Antibody mutations against Acidianus PqqD

The target was PqqD from Acidianus, a peptide chaperone in pyrroloquinoline quinone biosynthesis. The site spanned several strands, their connecting loops and the neighbouring helices.

Target sequence: MSFFNIKNKVKLRKEKNGTVLFDIENEKVYVLNSTAEEIINKIKEGKSLEEIIKELKEEYQDPENKIEDDVRKFIDNLREAGILVDSK

Starting antibody Fv: VH: EVQLVESGGGLVQPGGSLRLSCAASGFNFEIYAMHWVRQAPGKGLEWVASILSLFDRISYADSVKGRFTISADTSKNTAYLQMNSLRAEDTAVYYCARGSLLDLSPGDDAAFDYWGQGTLVTVSS VL: DIQMTQSPSSLSASVGDRVTITCRASQSLRNNGVAWYQQKPGKAPKLLIYSASKLQSGVPSRFSGSRSGTDFTLTISSLQPEDFATYYCQQAISQLHLTFGQGTKVELK

The two are predicted to dock like this:
């Protein structure tokens, strides 16, 4: 099971343009789409990568079977940005 | 609706001073970087200065360092450009622009997604 | 400092033509942080493309951007009457230093 932690100095806030992620340590501000926000919230709830993928496949139609790849790619983007760290 | 309105331009003597204002509306001013970009008559765009109020980050083009000061008043949703020791080569239309937020794509960076209509500064004897 | 050199400085084209404008960075950029702007006479610039290839909301799909090494390209697939304007590339905000290309004027042939 793959688990992740969001760094302590990362905050989310709803704004007119969508939900905004503040990376206070790196002084960066990101806008999230609704899918990205949902994935982030599941990470904050302590869910594993596998649980996140499973839950999204249960909630949404996935005729092209893209949900797993999209989630994995988004997780990789969060890790590259330094927002997400692996946990045991 | 996002709007940016510049004001404070005018005719000034060399060595003089002007203060430009950029009044913003329709968005949370604090979390966006704000920029000044100028365009001399018949010339291209030149970045001048930037401020990101949330993190107290400020930067200037080399051509204006020591003479211009960018600031912001987040309670008024207004950015300012204090221009001192003005020279003829500072004659331009001055635009303010909003820096976009990042979207977590690999290699993403911000761009200027909204611009004001500009205010003319003329430095002439 | 990174210099952004645009070519051509001007071009003449007809409605319906494919138009290509190139911007070359003086050194390799670590990200895709190049933006493209359109400016009509007496108007403020308008963002077309960000992050080298992403289309800004509300911009027609005939505009596209691409990158090959240090070369960044803006393409208009079928030029329309409203597309006669000056186009600028910009090294996007790295929070420290920003530069624009010198501009490319697209005129009616």
């Amino acid at each position: 099971m793959s688990f992740f932690n969001i760094k302590n100095k990362v905050k989310l806030r709803k704004e007119k343009n969508g939900t905004v992620l503040f990376d206070i340590e790196n002084e960066k501000v990101y806008v999230l789409n609704s899918t990205a926000e949902e994935i982030i919230n599941k990470i904050k709830e302590g869910k594993s990568l596998e649980e996140i993928i499973k839950e999204l496949k249960e909630e949404y139609q996935d005729p092209e079977n893209k949900i797993e790849d999209d989630v994995r790619k988004f997780i990789d983007n969060l890790r590259e940005a330094g927002i997400l760290v692996d946990s045991k | 609706e996002v709007q940016l309105v510049e004001s404070g331009g005018g005719l000034v003597q060399p060595g003089g001073s002007l203060r430009l204002s950029c009044a913003a509306s329709g968005f949370n001013f604090e979390i966006y970087a704000m920029h000044w970009v100028r365009q001399a008559p018949g010339k291209g765009l030149e970045w001048v200065a930037s401020i990101l109020s949330l993190f107290d980050r400020i930067s200037y083009a080399d051509s204006v360092k020591g003479r211009f000061t960018i600031s912001a008043d987040t309670s008024k949703n207004t950015a300012y450009l204090q221009m001192n020791s003005l020279r003829a080569e500072d004659t331009a239309v001055y635009y303010c622009a909003r820096g976009s937020l990042l979207d977590l794509s690999p290699g993403d960076d911000a761009a200027f997604d909204y611009w004001g209509q500009g205010t003319l500064v003329t430095v002439s004897s | 400092d990174i210099q952004m050199t645009q070519s051509p400085s001007s071009l003449s084209a007809s409605v319906g033509d494919r138009v290509t404008i190139t911007c070359r960075a003086s050194q390799s950029l670590r990200n895709n942080g190049v933006a493209w702007y359109q400016q009509k006479p007496g108007k403020a610039p308008k963002l077309l493309i960000y992050s080298a290839s992403k289309l800004q909301s509300g911009v027609p799909s005939r505009f596209s951007g691409s990158r090959s090494g240090t070369d960044f390209t803006l393409t208009i697939s079928s030029l329309q009457p409203e597309d006669f304007a000056t186009y600028y590339c910009q090294q996007a905000i790295s929070q420290l230093h920003l530069t624009f290309g010198q501009g490319t004027k697209v005129e009616l042939k």

All structures and binding outcomes here were computed, and none was measured. Residues were numbered sequentially along each chain, and a script chose the mutations.

Round 1 made heavy-chain L102W, and predicted affinity was lower than for the starting design. The leucine, in CDR-H3, had rested against target K28 and Y30 while its backbone hydrogen-bonded to that of target V29 and V31. The variant could not be placed reliably, perhaps because tryptophan was too bulky beside this strand pairing.

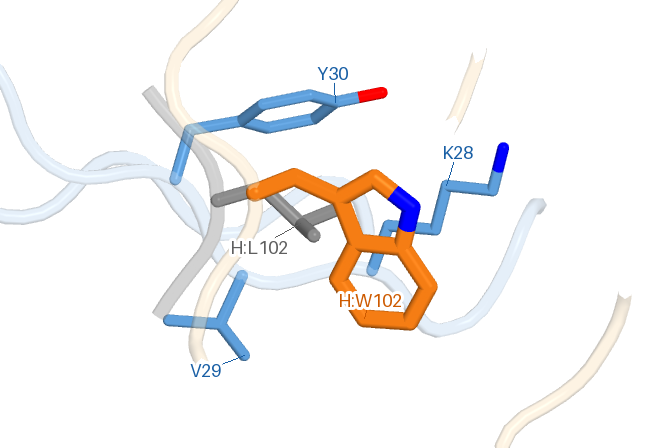
Heavy-chain L102W beside target K28, V29 and Y30, with the old side chain gray, the new one orange and target residues blue. Dashes in these pictures mark polar contacts in a single prediction; some don't hold up in repeat predictions, and the text doesn't count them.

Round 2 paired heavy-chain L54I with L104N, a combination predicted to reduce affinity. L54, in CDR-H2, had touched target F22. L104 had sat among target Y30, F74 and L78, with a backbone hydrogen bond to N77. No dependable pose emerged. Polar asparagine seemed a poor match for that hydrophobic pocket, but either mutation could have been responsible.

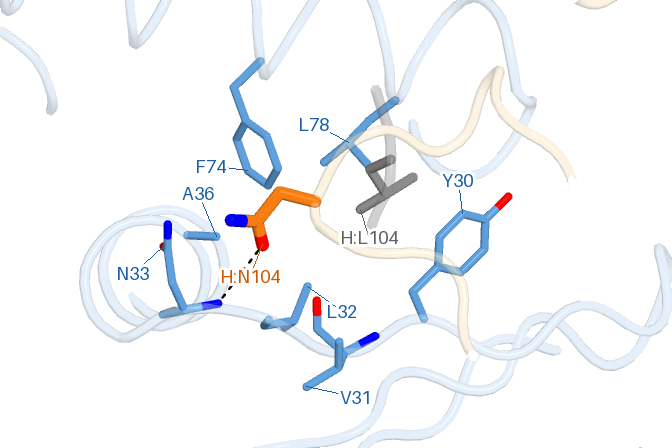
Heavy-chain L104N among target Y30, L32, F74 and L78.

Round 3 combined heavy-chain F55H and D103F, and the complex was expected to be far looser. F55 had lain across target I24, E27, K28 and V29, whereas D103 only grazed target Y30 and V31. The variant's placement was uncertain, and the two effects could not be separated.

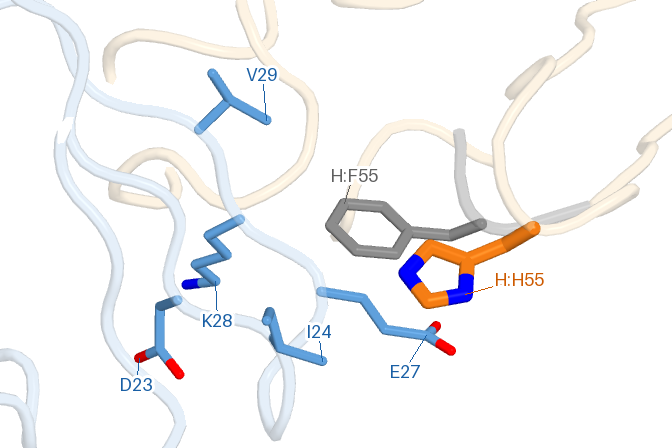
Heavy-chain F55H laid onto the earlier pose, near target I24, E27, K28 and V29.

Round 4 tried heavy-chain L102K, and modelled affinity was about that of the starting design. Lysine kept the contact with target Y30 and the backbone bond to V31, but lost the bond to V29 and brought a like charge near target K28. Its long aliphatic stem may have stood in for leucine.

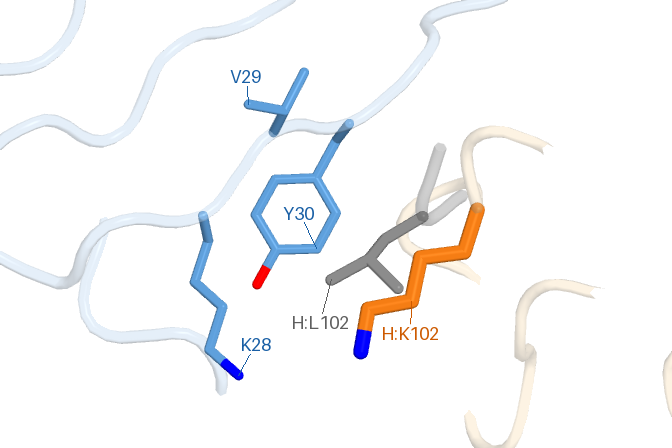
Heavy-chain L102K beside target K28, V29 and Y30.

Round 5 made heavy-chain F55R, which was predicted to reduce affinity sharply. No reliable pose was found. Charged arginine was probably a poor substitute for a ring covering target I24 and V29, even with acidic E27 nearby.

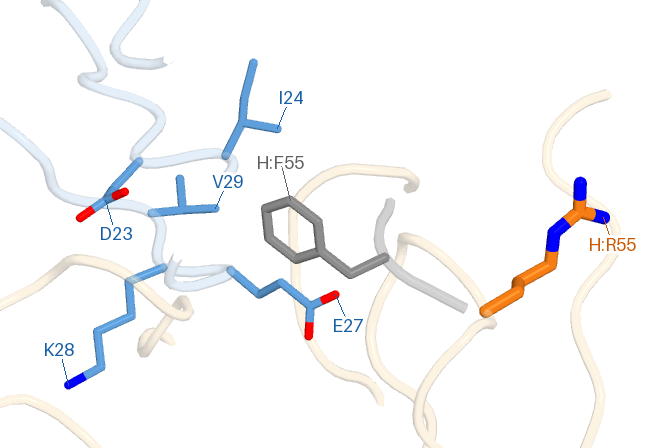
Heavy-chain F55R laid onto the earlier pose, near target I24, E27, K28 and V29.

Round 6 tried heavy-chain F55I, and the modelled complex was about as tight as before. Isoleucine kept target I24 and E27, gave up K28 and V29, and reached F22. Meanwhile, heavy-chain L52 met target V29, and heavy-chain E30 formed a salt bridge with target R13. Hydrophobic character appeared to matter more here than a ring.

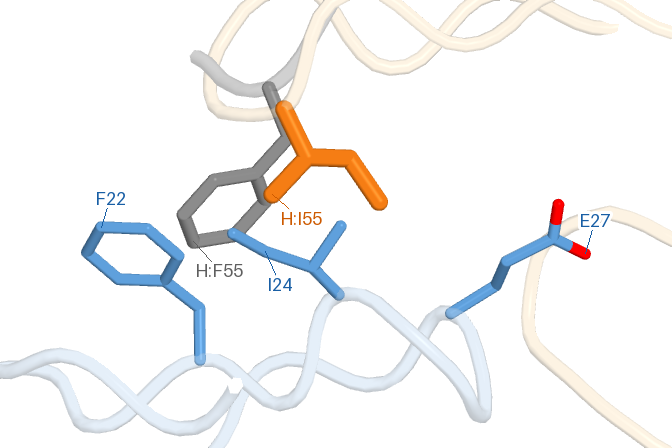
Heavy-chain F55I near target F22, I24 and E27, with the old binder laid onto the new pose.

Round 7 made heavy-chain R57K, leaving predicted affinity essentially unchanged. Lysine still touched target E27 but lacked arginine's salt bridge to it, suggesting that the bridge contributed little.

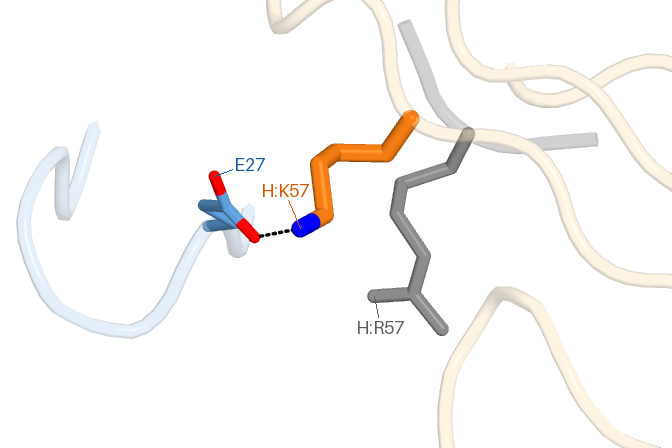
Heavy-chain R57K beside target E27.

Round 8 combined heavy-chain N28K and L102M, and the pair was computed to reduce affinity strongly. N28, in CDR-H1, had hydrogen-bonded to target E15, and L102 had lain along the target strand. With no trustworthy pose, neither mutation could be singled out. The starting design remained the best so far.

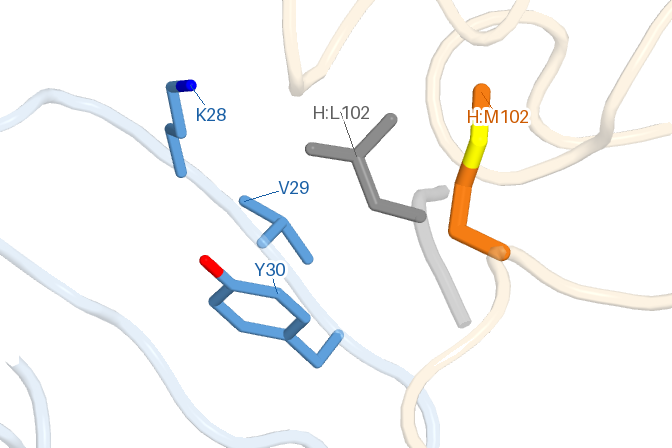
Heavy-chain L102M beside target K28, V29 and Y30.

Round 9 paired heavy-chain L54Y with L102P, and the complex was predicted to be tighter. Tyrosine kept leucine's contact with target F22. Proline retained target Y30 and the backbone bond to V31, while losing K28 and the bond to V29. Elsewhere, the salt bridge from heavy-chain E30 to target R13 formed, and that from heavy-chain R57 to target E27 disappeared. Aromatic contact or a stiffer loop might have helped, but the credit could not be divided. Both mutations were carried forward.

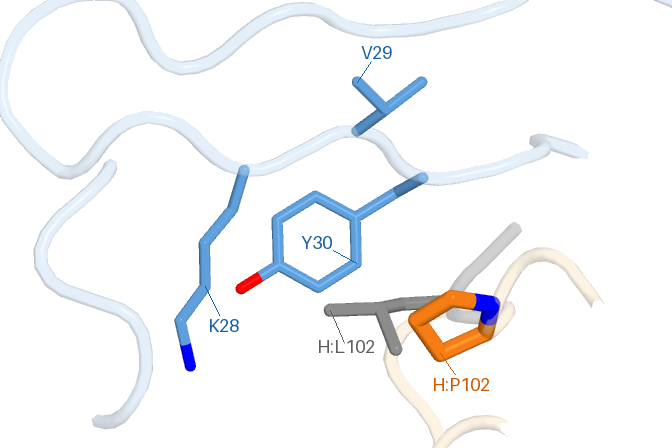
Heavy-chain L102P beside target K28, V29 and Y30.

Round 10 made heavy-chain L101G, and predicted affinity fell far below that of the best design so far. Leucine had covered target V29 and V31, and the variant had no convincing pose. Glycine presumably left those valines uncovered and may also have loosened the loop.

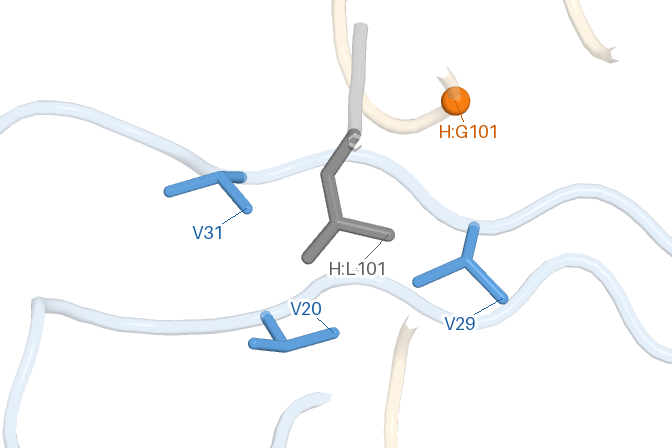
Heavy-chain L101G near target V20, V29 and V31.

Round 11 combined heavy-chain Y54L and S105Q, a pair modelled as strongly affinity-reducing. Leucine touched target F22 as tyrosine had, and glutamine, like serine, only brushed target N77. The contacts did not explain the drop, and the second mutation kept this from being a clean test of Y54.

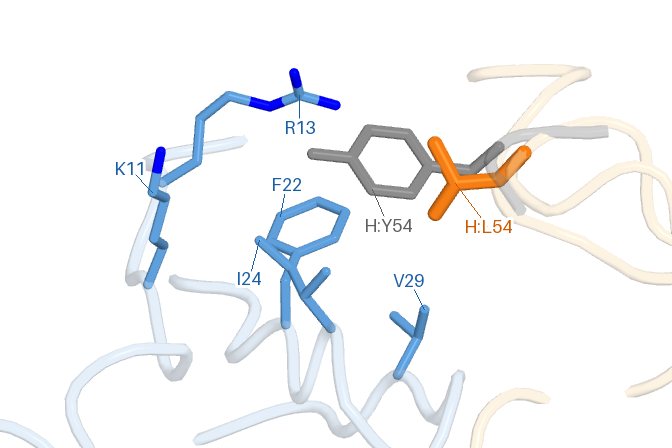
Heavy-chain Y54L near target R13, F22, I24 and V29.

Round 12 tried heavy-chain S105F, and the complex was expected to be tighter. Where serine had hardly reached target N77, phenylalanine lay against D70, K73 and F74 on the target helix. The ring probably helped by burying surface that serine had left open. Heavy-chain D103 and L104 also gained target V31 and L32, respectively, although heavy-chain L101 lost target V29. This became the best design so far.

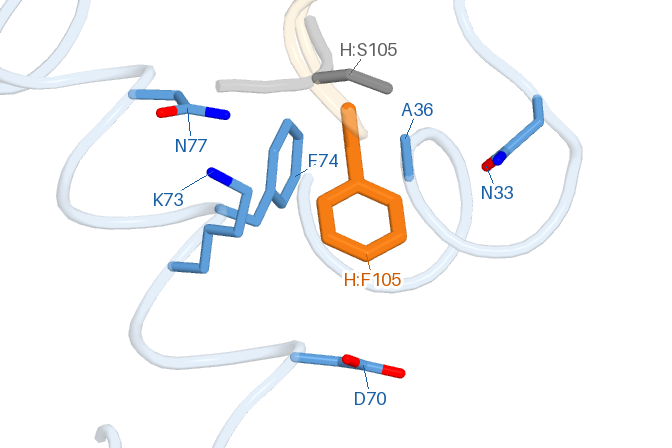
Heavy-chain S105F near target D70, K73, F74 and N77, with the old binder laid onto the new pose.

Round 13 made heavy-chain L104I, and computed affinity was lower. Isoleucine kept target Y30, L32, F74 and I83 and added L21 and L78, while a backbone bond to target V31 replaced the one to N77. The broader contact did not account for the outcome. Branching close to the backbone may have suited the pocket less well.

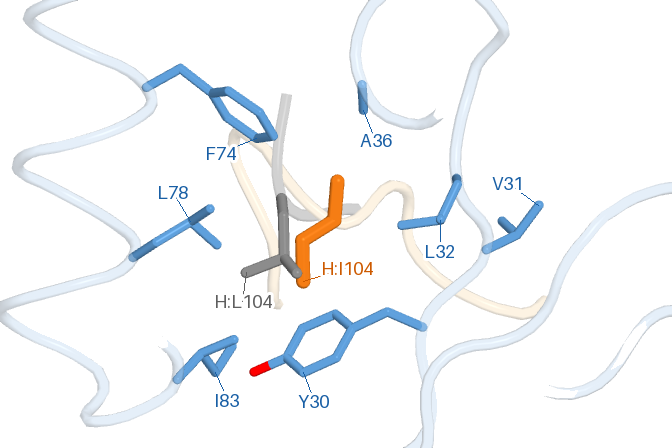
Heavy-chain L104I among target Y30, V31, L32, F74, L78 and I83.

Round 14 tried heavy-chain F105L, which was predicted to reduce affinity. Leucine lost the ring's contacts with target D70, K73 and F74 and merely skimmed N77. Hydrophobicity alone seemed insufficient without phenylalanine's reach and flat face.

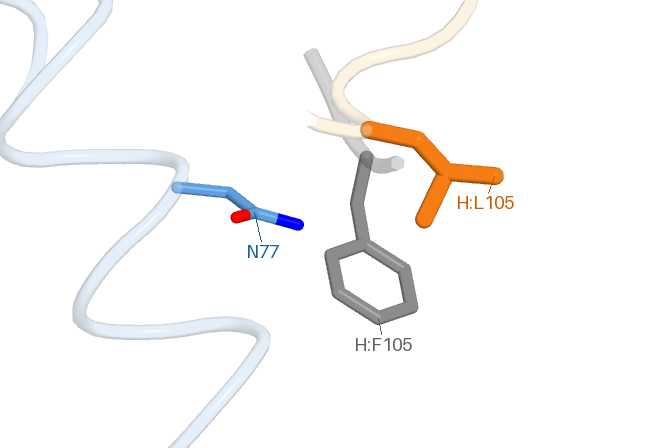
Heavy-chain F105L near target N77, with the old binder laid onto the new pose.

Round 15 made heavy-chain P106K, and the modelled complex was far tighter. Proline had grazed target K73 and N77, and lysine only grazed N77, so direct contacts offered no explanation. However, heavy-chain L101 regained target V29, heavy-chain L104 gained a backbone bond to target V31, and heavy-chain F105 reached target N33, while the salt bridge to target R13 was lost. Removing proline may have let the loop settle more closely. The mutation was kept.

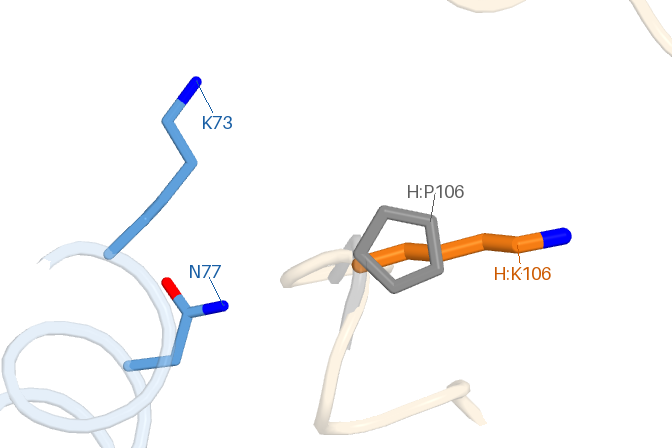
Heavy-chain P106K near target K73 and N77.

Round 16 tried heavy-chain F55Y, and predicted affinity matched that of the best design so far. Tyrosine kept target I24, E27, K28 and V29, lost F22, and hydrogen-bonded to the backbone of target D23 and K28. Those bonds may only have repaid the cost of taking a hydroxyl out of water. Phenylalanine stayed.

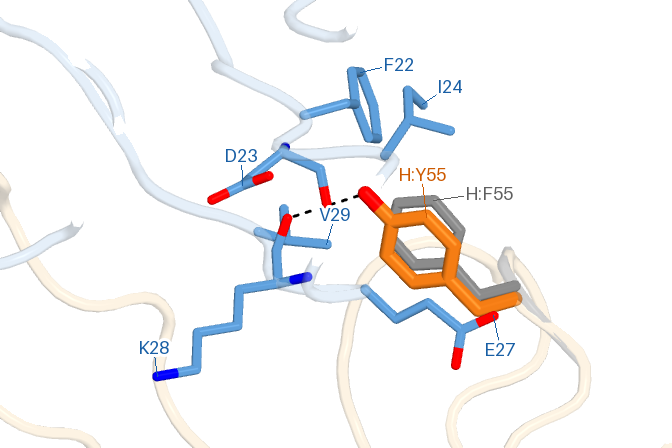
Heavy-chain F55Y among target F22, D23, I24, E27, K28 and V29.

The best design overall came from round 15 and carried heavy-chain L54Y, L102P, S105F and P106K. It had a confidently modelled interface and was predicted to bind far better than the start.

Final design: VH: EVQLVESGGGLVQPGGSLRLSCAASGFNFEIYAMHWVRQAPGKGLEWVASILSYFDRISYADSVKGRFTISADTSKNTAYLQMNSLRAEDTAVYYCARGSLPDLFKGDDAAFDYWGQGTLVTVSS VL: DIQMTQSPSSLSASVGDRVTITCRASQSLRNNGVAWYQQKPGKAPKLLIYSASKLQSGVPSRFSGSRSGTDFTLTISSLQPEDFATYYCQQAISQLHLTFGQGTKVELK

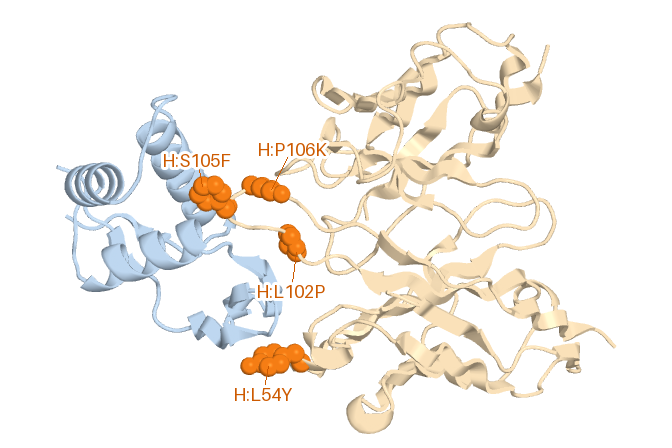
The final complex, with the target pale blue, the binder pale orange and side chains that differ from the start as orange spheres.

Against this target, the predictions favored a largely hydrophobic interface carried by the heavy chain, with the CDR-H3 backbone paired to target V31. They favored leucine at heavy-chain 101 over target V29 and V31, leucine at 104 in the pocket of target Y30, L32, F74, L78 and I83, and phenylalanine at 105 against the target helices. Lysine was preferred to proline at 106, possibly for loop shape. Heavy-chain 55 accepted phenylalanine, tyrosine or isoleucine near target I24, while Y54 and P102 were supported only as a pair. Salt bridges to target R13 and E27 appeared dispensable. The predictions argued against arginine at heavy-chain 55, glycine at 101, tryptophan at 102, isoleucine at 104, and serine or leucine at 105.